# Side-chain choices in a minibinder against a DUF4326 protein

The target is a DUF4326 domain-containing protein from Alphaproteobacteria: MCRILNKRTGTHDGAVYIGRGSKWGNPFVIGKDGTRAEVIEKYGRWLADQHLLLRSLDELHDRDLLCFCAPLACHGDLLKTLANANRRERVEWWRKVKAAA

The starting design is a 76-residue minibinder: QKKKKKKPSEEEEEIEEDLREFVEFFARQLKKSGGKNKREILQELRSALEMFFGDAEESSALYRKALKKIKALLKA

Co-folded model of the target and the binder:
């Protein structure tokens, strides 16, 4: 079962850290780069250009994901969706992001 | 409902099917564009092909042919 867990709320053995400091971290800062929703959208557009991260998404398949944001919306919501998506779903997401650009 | 890993040949067939659908979609987008933004479309599709289907390079003649054709079109 894939959950987004908060690192501050106990022990999370086996979860993959996706917060700042990891390669999965959102480089956009709430306040500085926009609202929470805006930085999440910026993360999606940024991620669509990150070829190495996109090729590594299977690392997150069926894993609990760990950050400091849960239960608030964050970039982990997108990572969870993509990590558990099939190739066709990932390609469709990618094309939608590129078309909106 | 027994859990069983897919055999390598079944996984390769799924990849080939997804790749065929992707190549067909790509061909329609180029035709629909009527030549406008052809280079940009080809560059984006090459990137997506490599990102999402790069593990098919050794097993799929379709992948290799598609990539070769895209590269040739970008050089023209």

The site is a helical surface where the target's nonpolar Leu54, Val91 and Trp94 lie among His51, Arg87, Arg88, Arg90 and Arg95. The binder's helix 1 meets target Arg87, Arg88, Val91 and Arg95, while its helix 2 covers the area around Trp94.

None of these binders has been made or tested, so every structure and binding effect is a computed prediction. Substitutions are always in the binder, and each mutant is compared with its parent, the best design up to that point.

## Mutant 1

Asp18 in helix 1 forms a salt bridge with target Arg88, and Met51 in helix 2 rests against target His51, Leu54 and Trp94. What happens to binding with p.Asp18Ser/p.Met51Tyr?

Predicted binding stays about the same, and the parent is kept. Ser18 only grazes Arg88, Tyr51 lies against target Arg55, and binder Phe22 picks up Trp94. The new contacts may offset the lost ones.

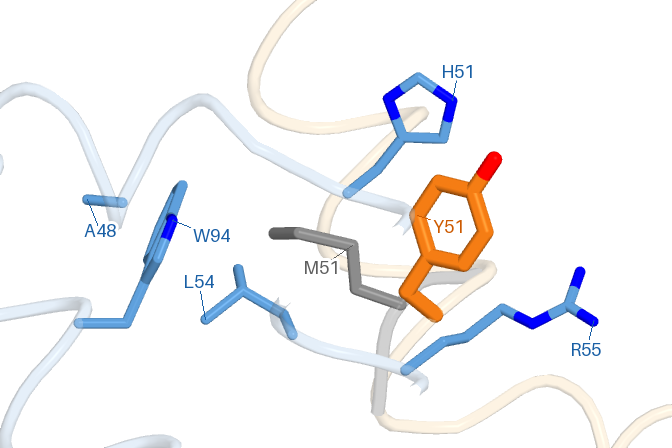
The p.Met51Tyr site, with the old side chain in gray, the new one in orange, and target residues including His51, Leu54, Arg55 and Trp94 in blue. These views use one predicted model apiece and draw its polar contacts as dashes; some don't hold up in repeat predictions, and the text doesn't count them.

## Mutant 2

Consider p.Lys2Ser/p.Phe25Tyr. Lys2, in the N-terminal loop, has no lasting target contact, while Phe25 in helix 1 leans on target Arg95. Does the pair raise, lower or preserve binding?

It is predicted to preserve binding, and the parent stays. Ser2 remains free and Tyr25 still meets Arg95, suggesting that either aromatic ring serves here.

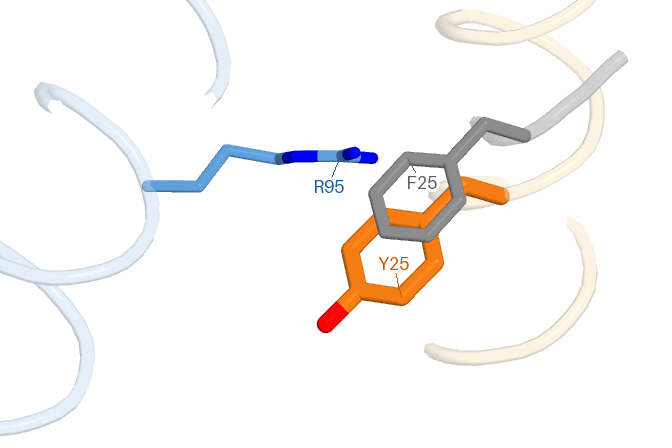
The p.Phe25Tyr substitution beside target Arg95.

## Mutant 3

Phe22 in helix 1 sits against target Val91. Does p.Phe22Trp outperform the parent at binding?

No, it is predicted to underperform and is dropped. The mutant cannot be placed reliably on the target, so its contacts are unknown. Tryptophan's double ring may be too bulky for the space beside Val91.

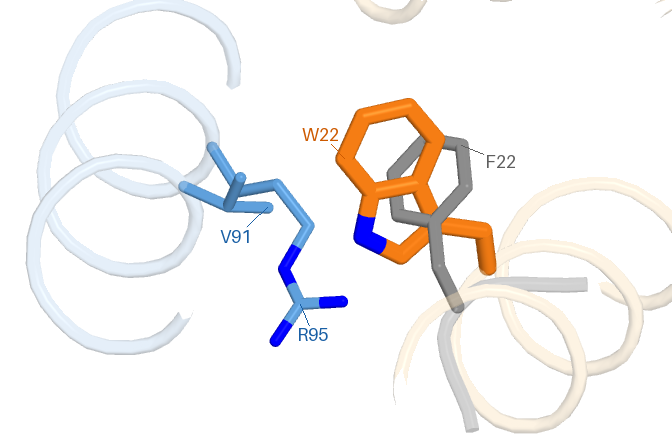
The p.Phe22Trp substitution with target Val91 and Arg95.

## Mutant 4

Glu50 in helix 2 only brushes target Arg55. What happens to binding if p.Glu50Asp is introduced?

Modelled binding stays put, and so does the parent. Asp50 does form a salt bridge with Arg55, but an ion pair may gain little when both charges could be solvated by water instead.

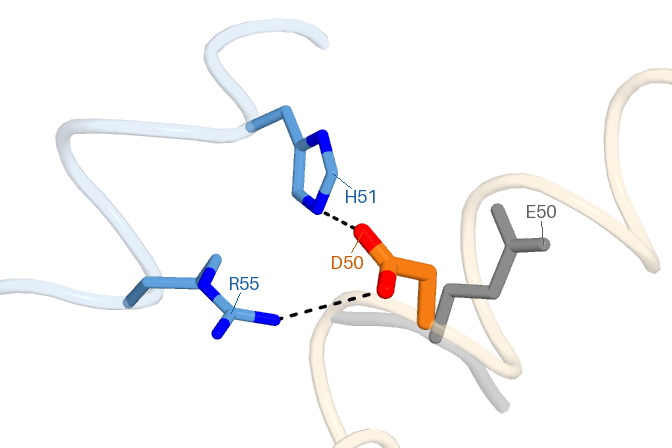
The p.Glu50Asp substitution with target His51 and Arg55.

## Mutant 5

Consider p.Lys6Gln/p.Phe22Ile. Loop residue Lys6 has no regular partner on the target, and Phe22 contacts target Val91. Is binding raised, lowered or preserved?

Predicted binding is raised, and this mutant becomes the parent. The binder shifts, with Ile22 touching target Arg87, Arg88 and Val91. Binder Asp18 trades its Arg88 salt bridge for contact with Arg87, while binder Glu21 and Phe26 settle against Arg88 and Val91, respectively. A compact, branched side chain at position 22 plausibly lets helix 1 fit better, although its effect is not separated from that of Gln6, which makes no lasting contact.

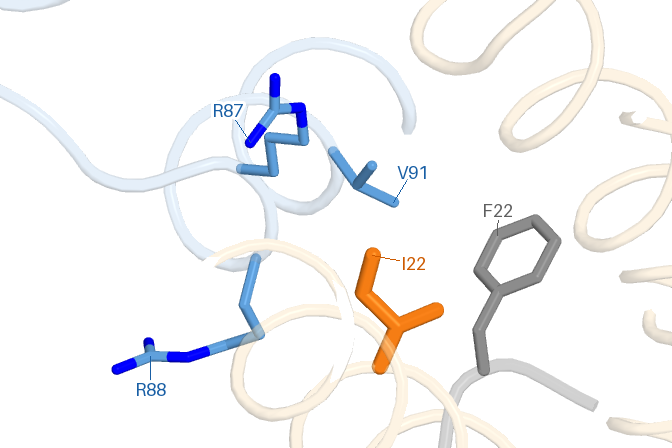
The p.Phe22Ile substitution with target Arg87, Arg88 and Val91.

## Mutant 6

In helix 2, Glu50 now has no stable contact, while Met51 lies against target His51, Leu54 and Trp94. Does p.Glu50Ala/p.Met51Glu bind better than the parent?

No, it is predicted to bind far worse and is discarded. No dependable bound structure emerges. Placing a carboxylate against leucine and tryptophan is a likely cost, since the charge would lose water without a good replacement, though Ala50 may contribute.

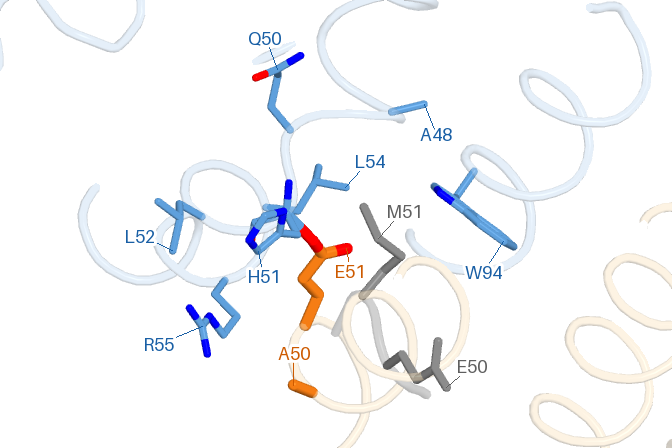
The p.Glu50Ala/p.Met51Glu pair with target residues including His51, Leu54, Arg55 and Trp94.

## Mutant 7

Glu44 lies against target Arg95 and forms a salt bridge with it. Phe52, also in helix 2, nestles among target Leu54, Arg90, Val91 and Trp94. What does p.Glu44Asp/p.Phe52Val do to binding?

Predicted binding decreases sharply, so the parent stands. The new contacts are uncertain, but both side chains are shorter: valine probably cannot fill the ring's space, and aspartate may fall short of Arg95.

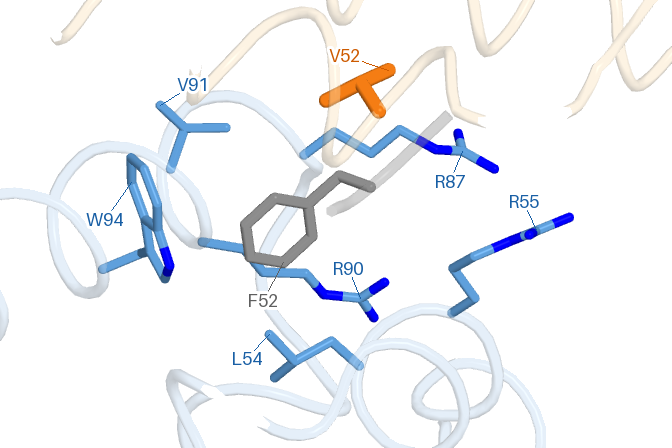
The p.Phe52Val substitution laid onto the parent's pose, with target residues including Leu54, Arg90, Val91 and Trp94.

## Mutant 8

Consider p.Asp18Ser/p.Phe26Ile, both in helix 1. Asp18 holds target Arg87 through packing, a salt bridge and a hydrogen bond to its backbone, and Phe26 touches target Val91 and Arg95. Does the pair raise, lower or preserve binding?

It greatly lowers computed binding and is not kept. The binder finds no well-defined position. Ser18 is tolerated in mutant 1, which casts suspicion on the loss of the Phe26 ring, but Asp18 has a different role in this parent and could matter too.

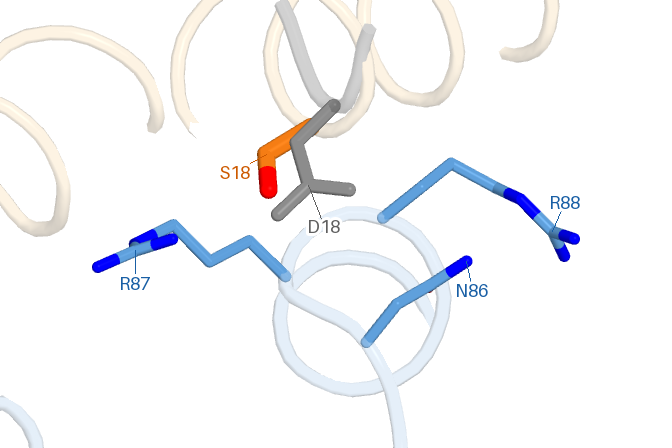
The p.Asp18Ser substitution overlaid on the parent's pose, near target Asn86, Arg87 and Arg88.

## Mutant 9

Asp18 still engages target Arg87, and Phe52 contacts target Leu54, Arg90, Val91 and Trp94. Does p.Asp18Ser/p.Phe52Leu outperform the parent?

No, its predicted binding is far weaker, and it is set aside without a trustworthy bound structure. Leucine is hydrophobic but lacks a broad, flat face, so shape may matter at position 52. The accompanying loss of Asp18 prevents a firm conclusion.

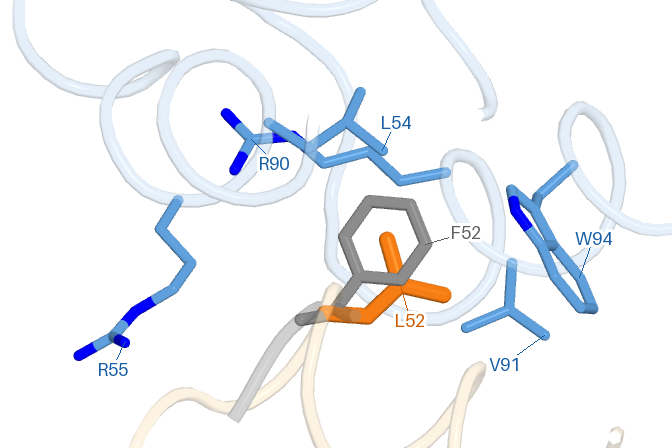
The p.Phe52Leu substitution with target Leu54, Arg55, Arg90, Val91 and Trp94.

## Mutant 10

Lys7, in the N-terminal loop, makes no persistent contact with the target. What happens to binding with p.Lys7Phe?

Binding is predicted to decrease, and the parent is retained. The mutant's placement is uncertain, and the known contacts do not explain the loss.

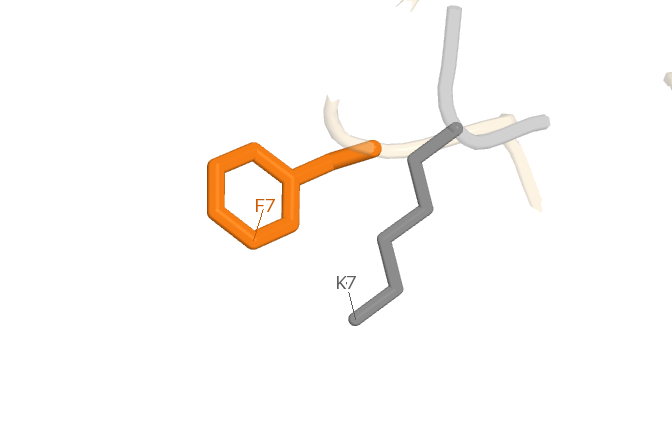
The p.Lys7Phe substitution laid onto the parent's pose, with no target residue close enough to draw.

## Mutant 11

Consider p.Ile15Thr/p.Ile22Val in helix 1. Ile15 skims target Arg87, while Ile22 fits against target Arg87, Arg88 and Val91. Does binding rise, fall or hold?

It falls in the prediction, and the parent stays. No reliable contacts can be assigned. With mutants 3 and 5, this suggests that position 22 prefers an intermediate size, valine being slightly too small, though the more polar Thr15 could also be responsible.

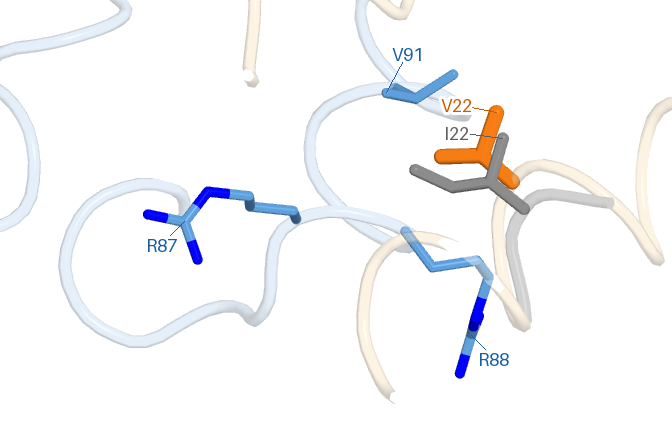
The p.Ile22Val substitution overlaid on the parent's pose, with target Arg87, Arg88 and Val91.

## Mutant 12

Gln1, at the tip of the loop, has no consistent target contact. Does p.Gln1Asn outperform the parent at binding?

No, it is predicted to underperform and is dropped. Asn1 has no consistent contact either, so the interface offers no explanation.

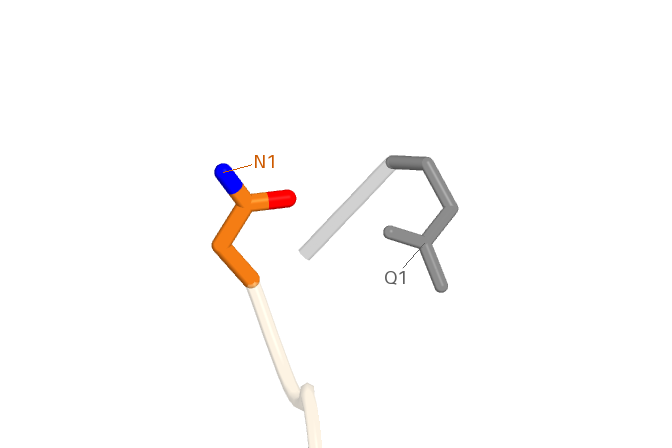
The p.Gln1Asn substitution, with the parent laid onto the mutant's pose and no target residue near enough to show.

## Mutant 13

In helix 1, Ile15 lightly touches target Arg87, and Glu21 lies along target Arg88 in a salt bridge. What happens to binding when p.Ile15Phe/p.Glu21Arg is introduced?

Computed binding decreases, leaving the parent in place. The bound arrangement is unresolved. Arg21 would replace attraction to Arg88 with repulsion, and the bulkier Phe15 may carry its own cost.

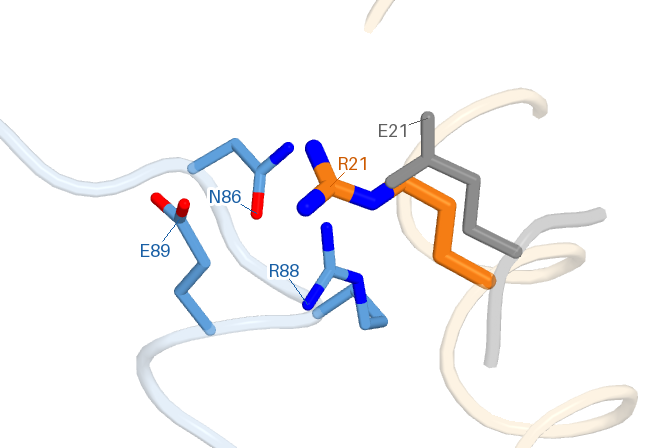
The p.Glu21Arg substitution laid onto the parent's pose, near target Asn86, Arg88 and Glu89.

## Mutant 14

Consider p.Asp18Pro. Asp18 rests on target Arg87, pairs with its charge and hydrogen bonds to its backbone. Does proline raise, lower or preserve binding?

It raises predicted binding, and the mutant becomes the parent. The binder repositions, with Pro18 against target Arg87, Arg88 and Val91. Binder Glu13 now hydrogen bonds to target Asn86, lies against Arg88 and forms a backbone-to-backbone hydrogen bond with it. In exchange, binder Glu21 releases Arg88 and Ile22 leaves Arg87.

Proline often disrupts helices, but here its nonpolar ring may suit Val91 and the arginines' hydrocarbon stems while favoring a geometry that brings Glu13 within reach.

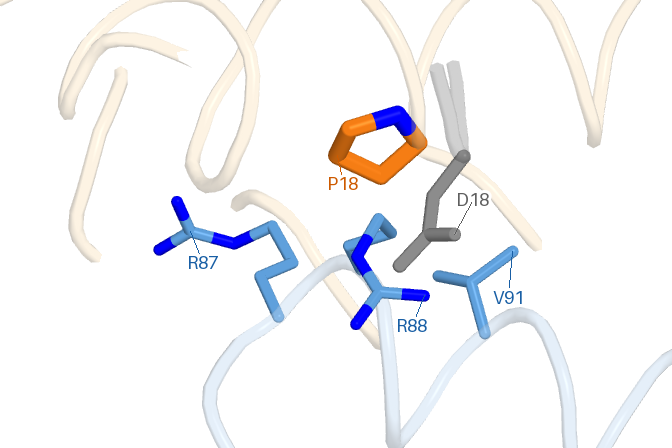
The p.Asp18Pro substitution, with the parent laid onto the mutant's pose, beside target Arg87, Arg88 and Val91.

## Mutant 15

In helix 1, Glu17 leans on target Arg88, and Arg28 sits near the like charge of target Arg95. Does p.Glu17Lys/p.Arg28Tyr bind better than the parent?

No, it is predicted to bind worse and is not carried forward. Lys17 still touches Arg88, while Tyr28 has no lasting contact. A new positive charge beside Arg88 may cost more than removing the one near Arg95 saves.

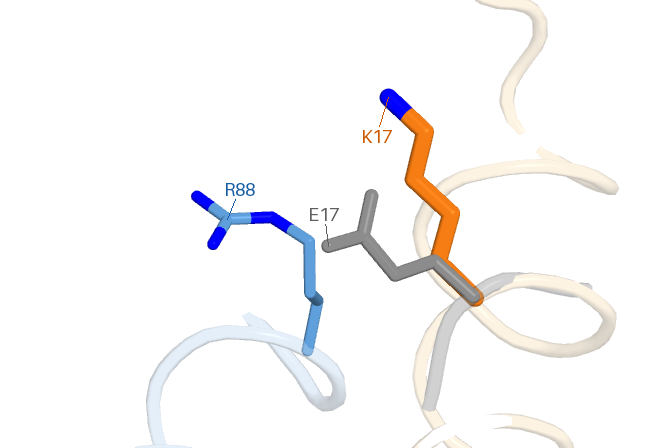
The p.Glu17Lys substitution beside target Arg88.

## Mutant 16

Glu17 again starts out against target Arg88. What does p.Glu17Asp do to binding?

Modelled binding decreases, and the parent is kept. Asp17 scarcely reaches Arg88, and binder Glu13 loses its hydrogen bonds to target Asn86 and Arg88, along with its packing against the latter. Because the charge is unchanged, glutamate's extra length or greater helix propensity probably supports this end of the interface.

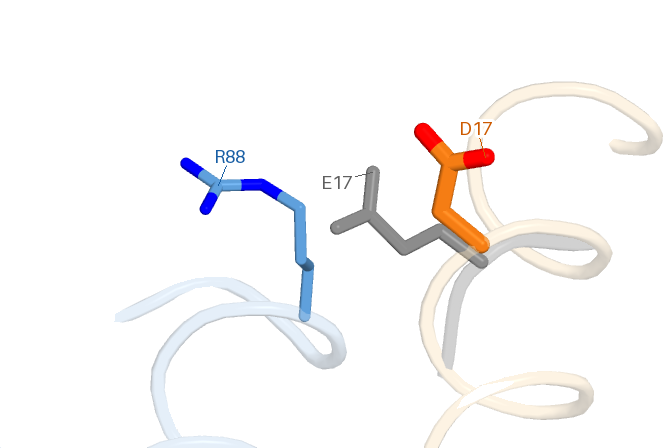
The p.Glu17Asp substitution beside target Arg88.

## Mutant 17

Consider p.Glu21Ile/p.Ala48Thr. Glu21 now forms a salt bridge with target Arg95, and Ala48 in helix 2 touches target Trp94. Is binding raised, lowered or preserved?

Predicted binding is raised by a large margin, making this the new parent. Ile21 lies across target Val91, Glu92 and Arg95, Thr48 keeps the Trp94 contact, and binder Phe25 comes off Arg95. Ile21 seems to extend the nonpolar strip formed by Pro18 and Ile22, which may be worth more than the salt bridge. Thr48 could also fit Trp94 more snugly, so neither earns sole credit.

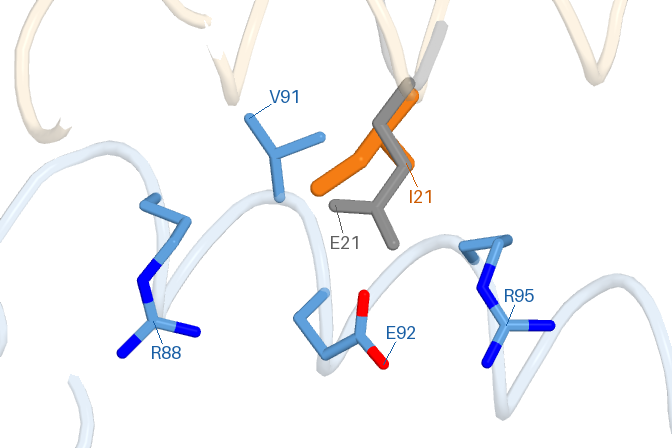
The p.Glu21Ile substitution with target Arg88, Val91, Glu92 and Arg95.

## Mutant 18

Loop residue Lys2 has no stable target contact, and Ser47 in helix 2 just grazes target His51. Does p.Lys2Ser/p.Ser47Arg outperform the parent?

No, the two are predicted to bind about equally, and the parent stays. Ser2 remains unengaged, while Arg47 settles against His51. That added contact may be too slight to repay the cost of ordering a long, flexible side chain.

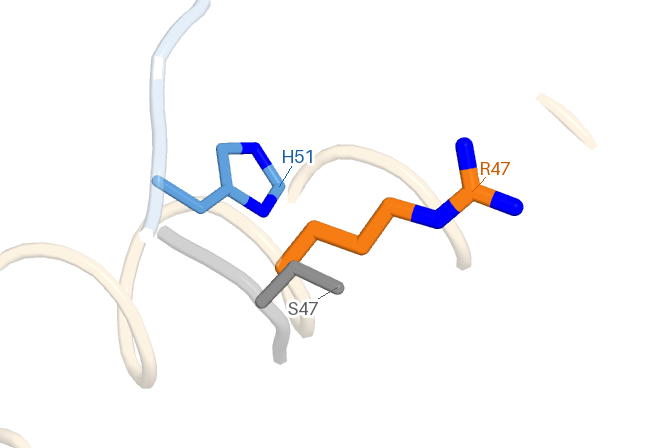
The p.Ser47Arg substitution beside target His51.

## Mutant 19

Phe25 now rests on target Trp94 and Lys98. Phe52 contacts target Arg87, Arg90, Val91 and Trp94, and its backbone hydrogen bonds to Arg87. What happens to binding with p.Phe25Leu/p.Phe52Tyr?

Predicted binding decreases steeply, and the mutant is discarded. Leu25 keeps Trp94 but loses Lys98. Tyr52 retains the hydrogen bond and all packing except that with Arg87, and binder Ser47 gains a hydrogen bond to target His51. These modest changes do not fully explain so large a loss. The tyrosine hydroxyl may be poorly accommodated, or leucine may cover too little surface.

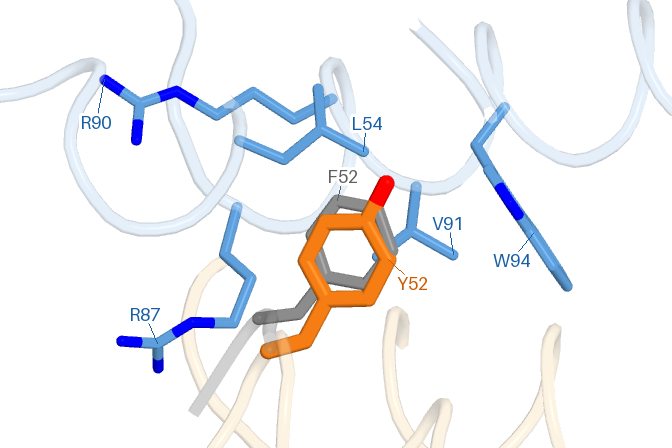
The p.Phe52Tyr substitution with target Leu54, Arg87, Arg90, Val91 and Trp94.

## The resulting design

The best design overall is mutant 17: QKKKKQKPSEEEEEIEEPLRIIVEFFARQLKKSGGKNKREILQELRSTLEMFFGDAEESSALYRKALKKIKALLKA

It carries p.Lys6Gln/p.Asp18Pro/p.Glu21Ile/p.Phe22Ile/p.Ala48Thr. Its interface is modelled with confidence, and it is predicted to bind far better than the starting design.

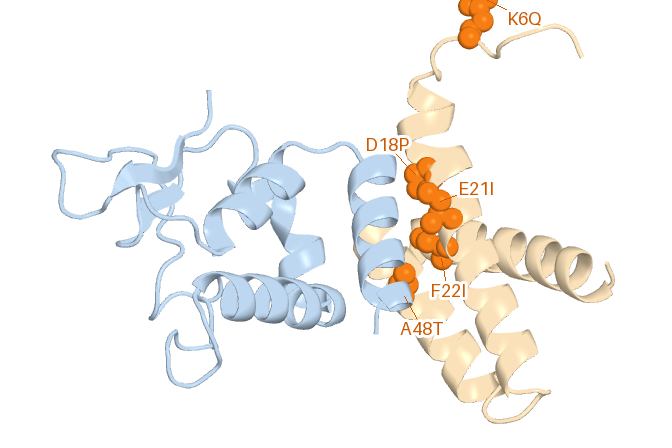
The whole final complex, with the target in pale blue, the binder in pale orange and side chains that differ from the start as orange spheres.

## What this target wants from a binder

The predictions favor a closely fitted nonpolar surface over target Val91 and Trp94. On binder helix 1, compact Pro18, Ile21 and Ile22 surround Val91, and the rings of Phe25 and Phe26 meet Trp94. On helix 2, small Thr48, flexible Met51 and aromatic Phe52 also cover Trp94, while Phe53 rests on target Arg87. Of the retained substitutions, only Pro18 shows its predicted benefit in isolation.

Acidic residues are favored at the start of helix 1. Binder Glu13 and Glu14 form salt bridges with target Arg88 and Arg87, respectively, reinforced by backbone hydrogen bonds. Position 17 does better with glutamate than with the shorter aspartate.

The predictions argue against tryptophan at binder position 22 and, on the evidence of paired substitutions, against valine at 22, positive charge at 17 or 21, negative charge at 51 and loss of the rings at 25 or 26. Phe52 is best left alone, since every mutant that replaces it is predicted to bind far worse, although each has a second substitution. Extra contacts from positions 47 and 50 bring no clear predicted gain, so the fit around target Val91 and Trp94 deserves attention first.